Designing a minibinder for a rice B3 domain

The target was a TF-B3 domain-containing protein from rice (Oryza), possibly just one domain of it. The site ran along an exposed β-strand edge, with nonpolar and aromatic side chains on either side.

Target sequence: MNETFMKQDRVYFSKEFSVNHLKPLMDDATVQIQVQALEGPSTNMILHRSTDHCCNLKKGWADFAVNNNIKLQTVCILHFYKTSHLGATIDIF

Starting binder, 94 residues: GEEEGLEYVRRIIYEVVHDVYMEGATEEEREEFRRNPKLSEEKIERKVDRLLELFLNAGPNDKVILLPIVDPEKYEERRGLQIAVDFDELRELQ

Backbone model:
């Protein structure tokens, strides 16, 4: 396990995705988001838009990644949706 | 017809997934692809199937990204490997 990777309790999104796709879903620069693996329970995290306009997902990411065997070089599908709440599913296969 | 449009969308999704895997692959993964291309194709196909399912069921606010998990120290160098799958654009191509 890469110690540096597992010490960081956040994952970053590109500026393009953040500005074009995440910002329209966020009422504030910091919002709660319910995150789950495909068939797992939801975990609350924070989606935060930094001053450089890149968003990051934090406050529970490191534990979520360990619990779901997310490692360096894993390619995840993240599906963001908004109903009564902002949510995301993460598919790992 | 709609079946032809879905096949076209599926081909586009396949190319996106394939490119993310190839750009993000380690030398070990590229060598494994050469030795056993069927196994690598199965990984790609599972993600393609999932993305197509999401596309067919997507609501107006649904956003999807392929996110390779990279070392934070290499993020700026590797940020181009994150590919949004824009469902509105795909609907226009159908």

Binder residues 63 to 69 formed a strand that paired with target residues 73 to 80, while binder helices and loops covered the flanks. All structures and effects described here came from computation, and none from experiment. Each variant was compared with the parent sequence, meaning the best design up to that point.

1. We begin with E73K, in the binder's fourth helix, where Glu73 had no lasting contact with the target. After this edit, the binder showed a large loss in predicted affinity. Lys73 made no lasting contact either. Elsewhere, contacts came and went, with binder Leu54 leaving target His79, but they did not clearly explain the loss.

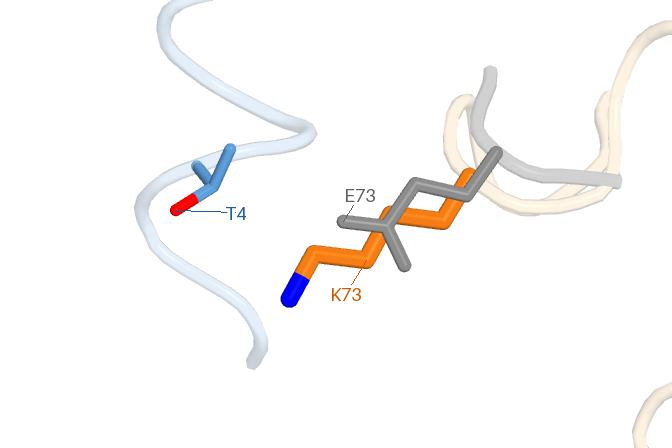
E73K near target Thr4, with the old side chain gray, the new one orange and the target's residues blue. These views use one predicted model apiece and draw its polar contacts as dashes; the text follows the consensus of the predictions, so the two can differ.

2. A84R replaced a binder loop alanine that rested against target Phe17. Under this edit, modelled affinity went down sharply. Arg84 still touched Phe17 and added a hydrogen bond to target His21, but binder Asp62 lost its bond to target His79. Accommodating the long side chain may have cost more than the new bond returned.

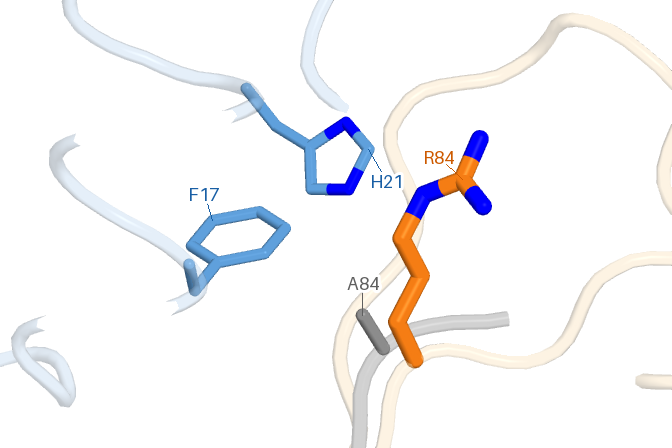
A84R with target Phe17 and His21.

3. D62G changed the binder loop aspartate that lay against target His79 and hydrogen-bonded to it. The substitution greatly reduced predicted affinity. Gly62 only grazed target His79 and Phe80, so the loop had probably lost an anchor, and glycine may also have loosened it.

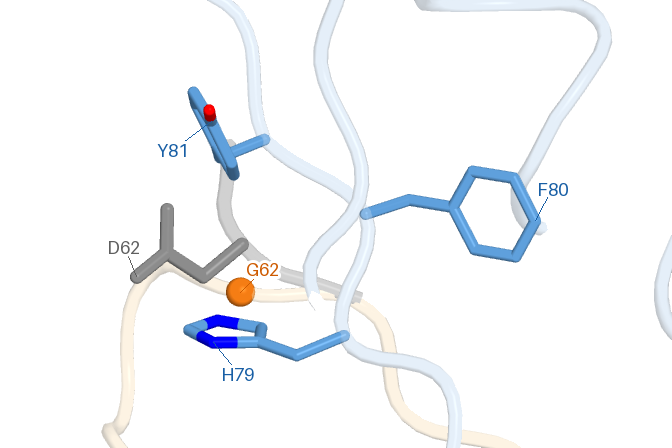
D62G with target His79, Phe80 and Tyr81.

4. Q82L altered a binder loop glutamine that touched target Phe13 and hydrogen-bonded to the backbone of target Tyr12 and Ser14. Computed binding deteriorated severely, and the variant could not be placed reliably on the target. A leucine side chain cannot form those bonds, which was the likely cause.

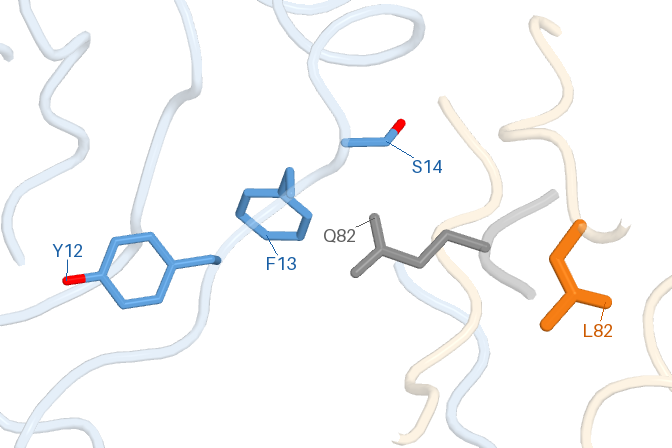
Q82L, laid onto the earlier design's pose, with target Tyr12, Phe13 and Ser14.

5. V64T swapped a methyl group for a hydroxyl in the binder strand, where Val64 leaned on target His79. The variant was predicted to be strongly affinity-lowering. Thr64 hydrogen-bonded to His79, and binder Asp62 reached target Tyr81. Since valine and threonine have similar shapes, the nonpolar contact was probably worth more here than the hydrogen bond.

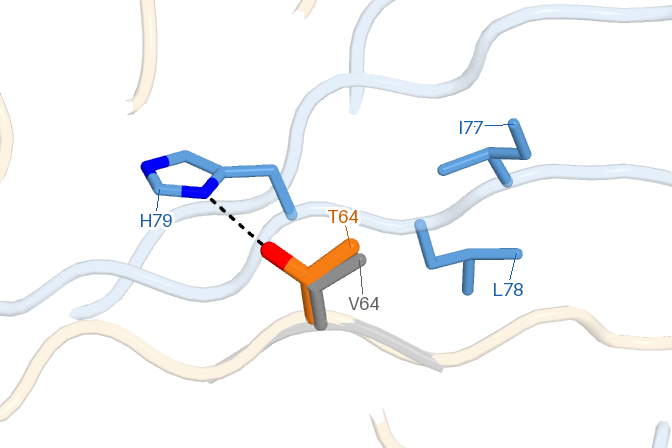
V64T with target Ile77, Leu78 and His79.

6. Y75E lay in the binder's fourth helix, where Tyr75 touched target Tyr12 and hydrogen-bonded to the backbone of target Phe13 and Ser14. This edit was expected to strengthen the complex, and it entered the parent sequence. Glu75 kept only the Tyr12 contact, while binder Arg79 gained contact with that ring and binder Lys63 reached target Leu25. Removing the bulky tyrosine may have let the binder settle more favorably.

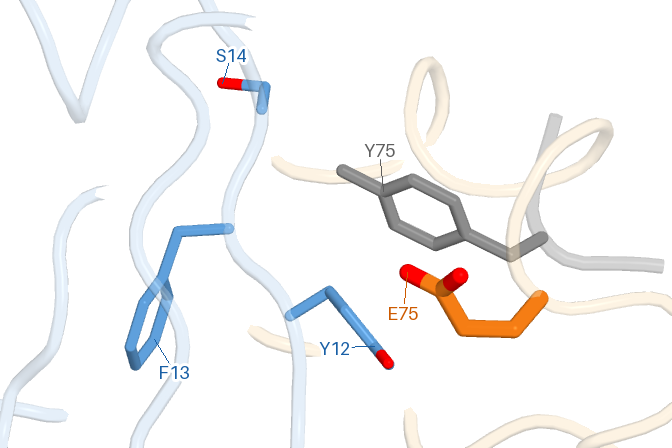
Y75E with target Tyr12, Phe13 and Ser14.

7. L51Q took us to the binder's third helix, where Leu51 sat against target Ile77. After the edit, the binder showed a large loss in modelled affinity relative to the new parent sequence. Gln51 still met Ile77 and added a hydrogen bond to target Asp91. That bond probably failed to repay the cost of stripping water from an amide beside a nonpolar residue.

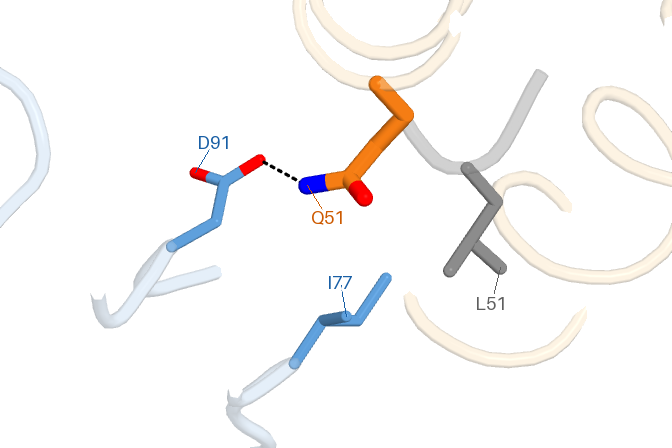
L51Q with target Ile77 and Asp91.

8. L51M replaced the same leucine, the neighbor of target Ile77, with a flexible nonpolar residue. Under this edit, predicted affinity went down, though less than with glutamine. Met51 spread across target Val75, Ile77 and Phe93, so wider contact was not enough. Leucine's compact, branched shape may simply have fitted better.

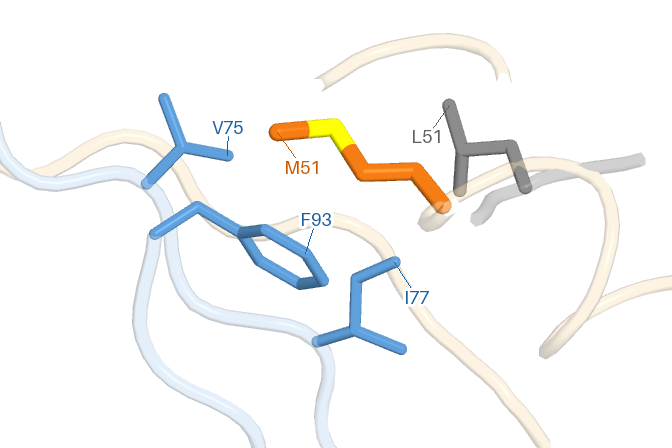
L51M with target Val75, Ile77 and Phe93, the old binder laid onto the new pose.

9. V64P returned to the binder strand valine beside target His79. The substitution reduced computed affinity by a wide margin. Pro64 still touched His79, but its ring restricts the backbone and probably strained the strand. Together with the threonine result, this suggested a need for a residue both nonpolar and suited to a strand.

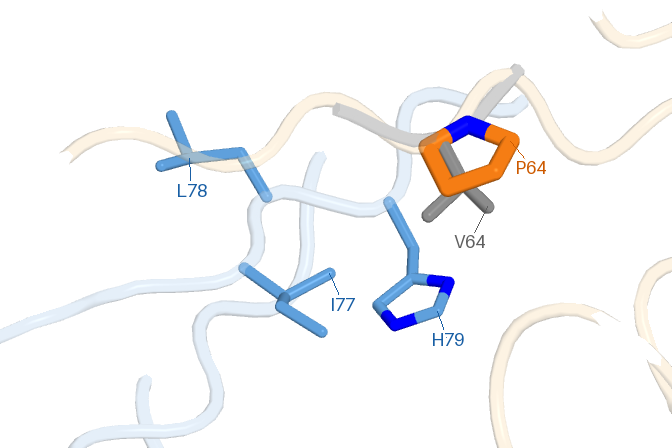
V64P with target Ile77, Leu78 and His79.

10. I65P changed the next binder residue, which contacted target Phe13 and Phe17 and shared a backbone hydrogen bond with target Leu78. Predicted binding deteriorated greatly, and no dependable arrangement of the complex emerged. Proline has no backbone amide hydrogen, so it likely broke the strand pairing as well as removing isoleucine's nonpolar bulk.

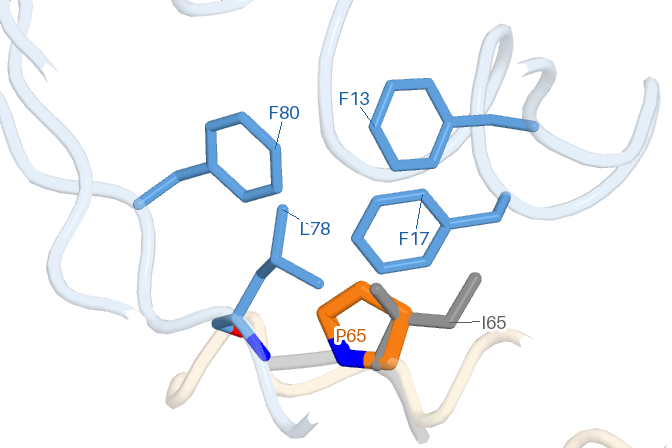
I65P with target Phe13, Phe17, Leu78 and Phe80.

11. K63Q edited the start of the binder strand, where Lys63 lay along target Phe17, His21 and Leu25 and paired with the backbone of target Phe80. The variant was modelled as strongly affinity-lowering. Gln63 kept the pairing and hydrogen-bonded to His21, but lost Phe17 and Leu25. Lysine's long hydrocarbon stem was probably what suited this patch.

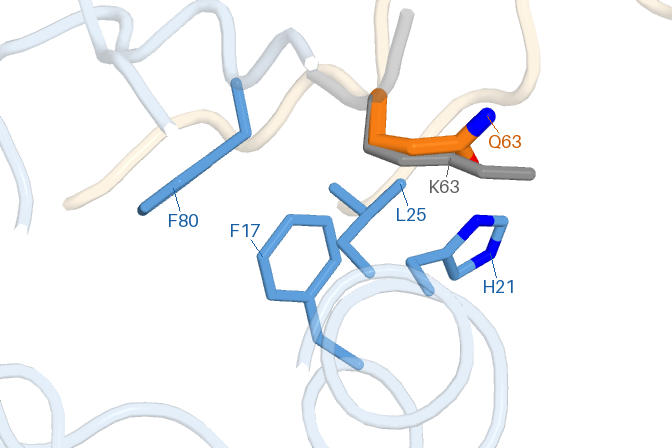
K63Q with target Phe17, His21, Leu25 and Phe80.

12. K47P lay in the binder's third helix. Lys47 touched target Ile77, formed a salt bridge with target Asp91, and hydrogen-bonded to the target backbone at Val75, Ile92 and Phe93. After the edit, the binder showed a gain in predicted affinity, and K47P joined Y75E in the parent sequence. Pro47 rested on Phe93 alone, but binder Arg50 took up the Asp91 salt bridge and touched Phe93, while binder Lys43 bonded to the Phe93 backbone. These neighbors apparently covered the polar duties, leaving proline to meet the aromatic ring.

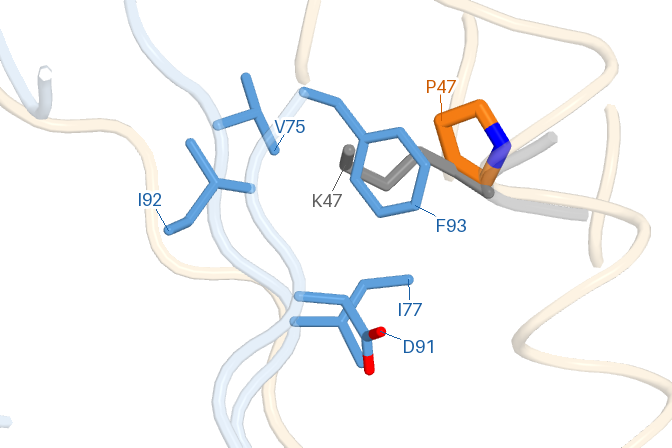
K47P with target Val75, Ile77, Asp91, Ile92 and Phe93.

13. R46K changed the adjacent binder arginine, which lay against target Phe93. Under this edit, modelled affinity held about steady, and the parent sequence was retained. Lys46 made the same contact, suggesting that either long side chain could cover the ring.

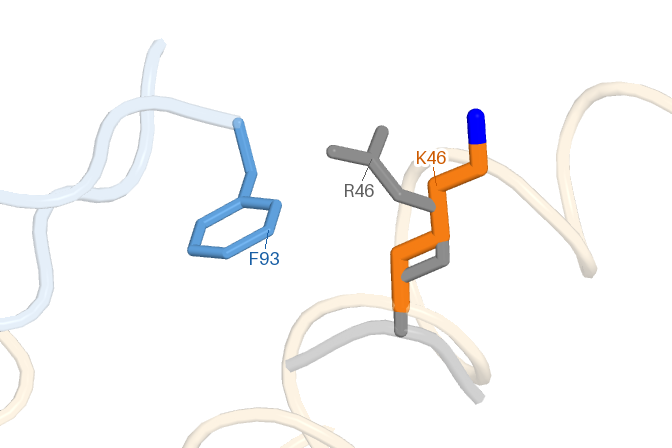
R46K with target Phe93.

14. N61D put a negative charge on a binder loop residue that only brushed target Leu25. The substitution was roughly neutral for predicted affinity and was not kept. Asp61 remained just as peripheral, which probably explained why its charge mattered little.

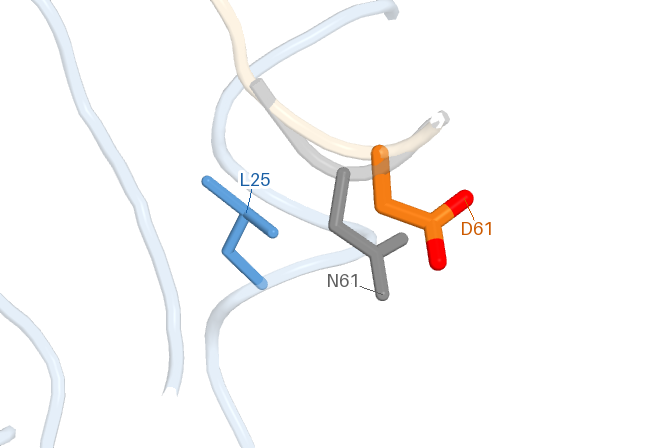
N61D with target Leu25.

15. E75K reversed the charge of the binder glutamate touching target Tyr12. Computed binding remained comparable, and Glu75 stayed. Lys75 had no persistent target contact, and binder Arg79 left target Tyr12 and Ser14. The earlier gain at this position therefore seemed to owe more to removing tyrosine than to negative charge or the Arg79 contacts.

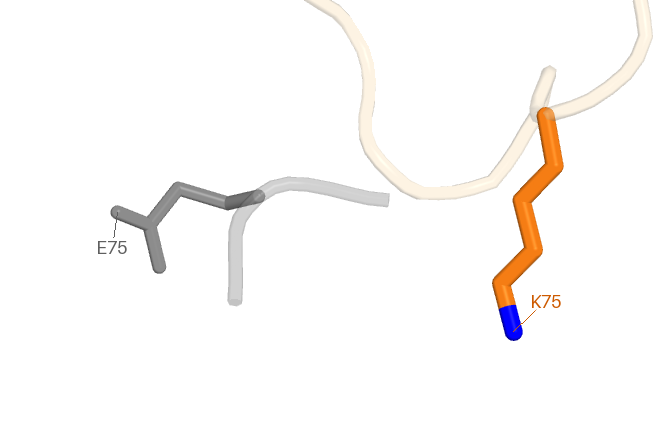
E75K, the old binder laid onto the new pose, with no target residue close enough to draw.

16. G24V added a side chain in the binder's first helix, where Gly24 made only glancing contact with target Gln73. The variant was predicted to be affinity-preserving and was not carried forward. Val24 formed a backbone hydrogen bond with Gln73 and binder Tyr21 met target Val75, while binder Lys43 lost its bond to target Phe93. These changes may have cancelled out.

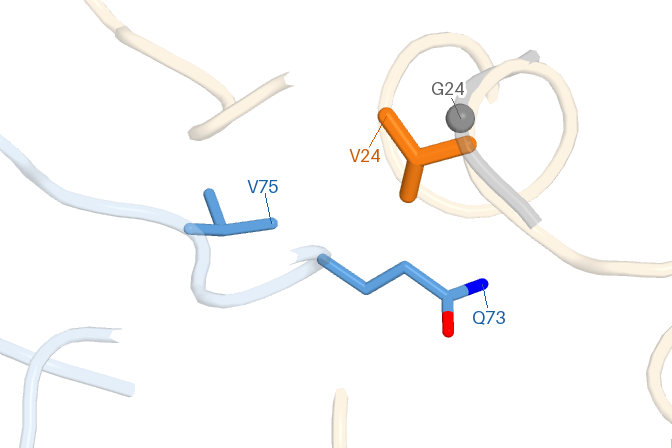
G24V with target Gln73 and Val75.

17. E29Q removed a charge from the binder's second helix, where Glu29 scarcely reached target Gln73. This edit was expected to leave the complex about as strong as before, and it was not adopted. Gln29 hydrogen-bonded to Gln73, but at the rim of the site, water was probably an equally good partner.

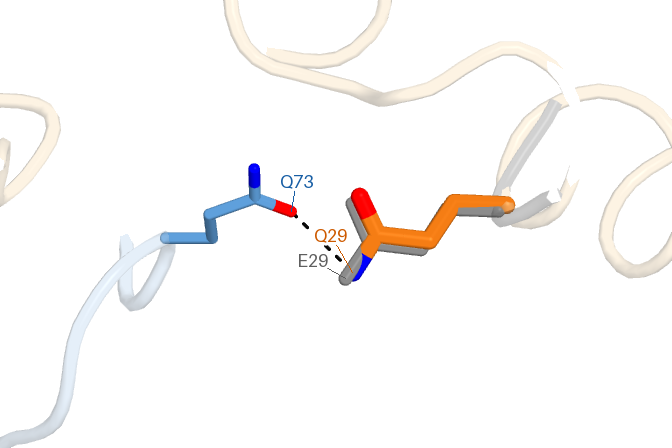
E29Q with target Gln73.

18. D62H revisited the binder loop aspartate that touched and hydrogen-bonded to target His79. After the edit, the binder showed near parity in predicted affinity with the parent sequence, which stayed as it was. His62 preserved both interactions and also touched target Tyr81. Set beside the glycine result, this suggested that engaging His79 mattered more than carrying a negative charge.

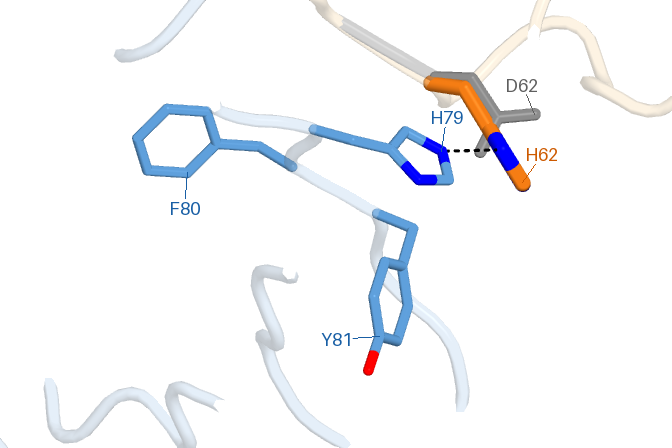
D62H with target His79, Phe80 and Tyr81.

The best design overall carried Y75E and K47P. It was predicted to bind far better than the starting binder, and its interface was modelled with confidence.

Final sequence: GEEEGLEYVRRIIYEVVHDVYMEGATEEEREEFRRNPKLSEEKIERPVDRLLELFLNAGPNDKVILLPIVDPEKEEERRGLQIAVDFDELRELQ

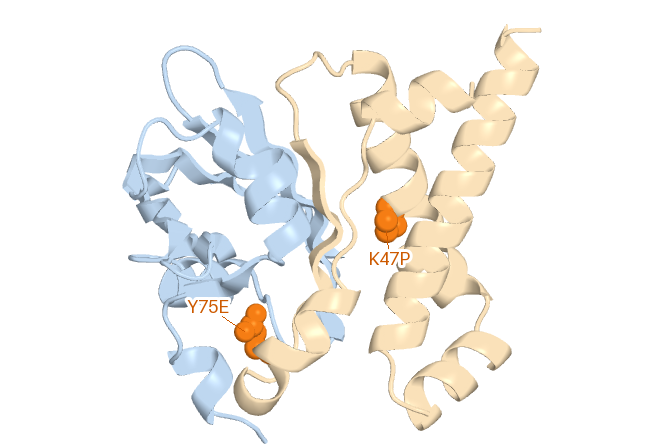
The final complex, with the target pale blue, the binder pale orange and the side chains that differ from the start as orange spheres.

So what did this target want from a binder? The predictions favored a regular binder strand paired with the target's edge. It called for lysine's long stem at 63, a nonpolar, strand-friendly valine at 64, and isoleucine at 65 against target Phe17. Binder Leu67 and Ile69 extended that pairing, though neither was varied.

Around the strand, the predictions favored leucine at binder position 51 against target Ile77, a side chain at 62 able to hydrogen-bond to target His79, and glutamine at 82 to engage the target backbone. Proline was preferred to lysine at binder position 47, with its neighbors supplying the polar contacts. At 75, glutamate was preferred to tyrosine, and lysine later served about as well. Binder positions 24, 29, 46 and 61 each tolerated the one edit tried.

The predictions argued against proline at binder positions 64 and 65, polar replacements at 51 and 64, methionine at 51, glycine at 62, glutamine at 63, leucine at 82, arginine at 84 and, for unclear reasons, lysine at 73. An added hydrogen bond was a poor guide to predicted affinity, especially when it came at the expense of a nonpolar fit.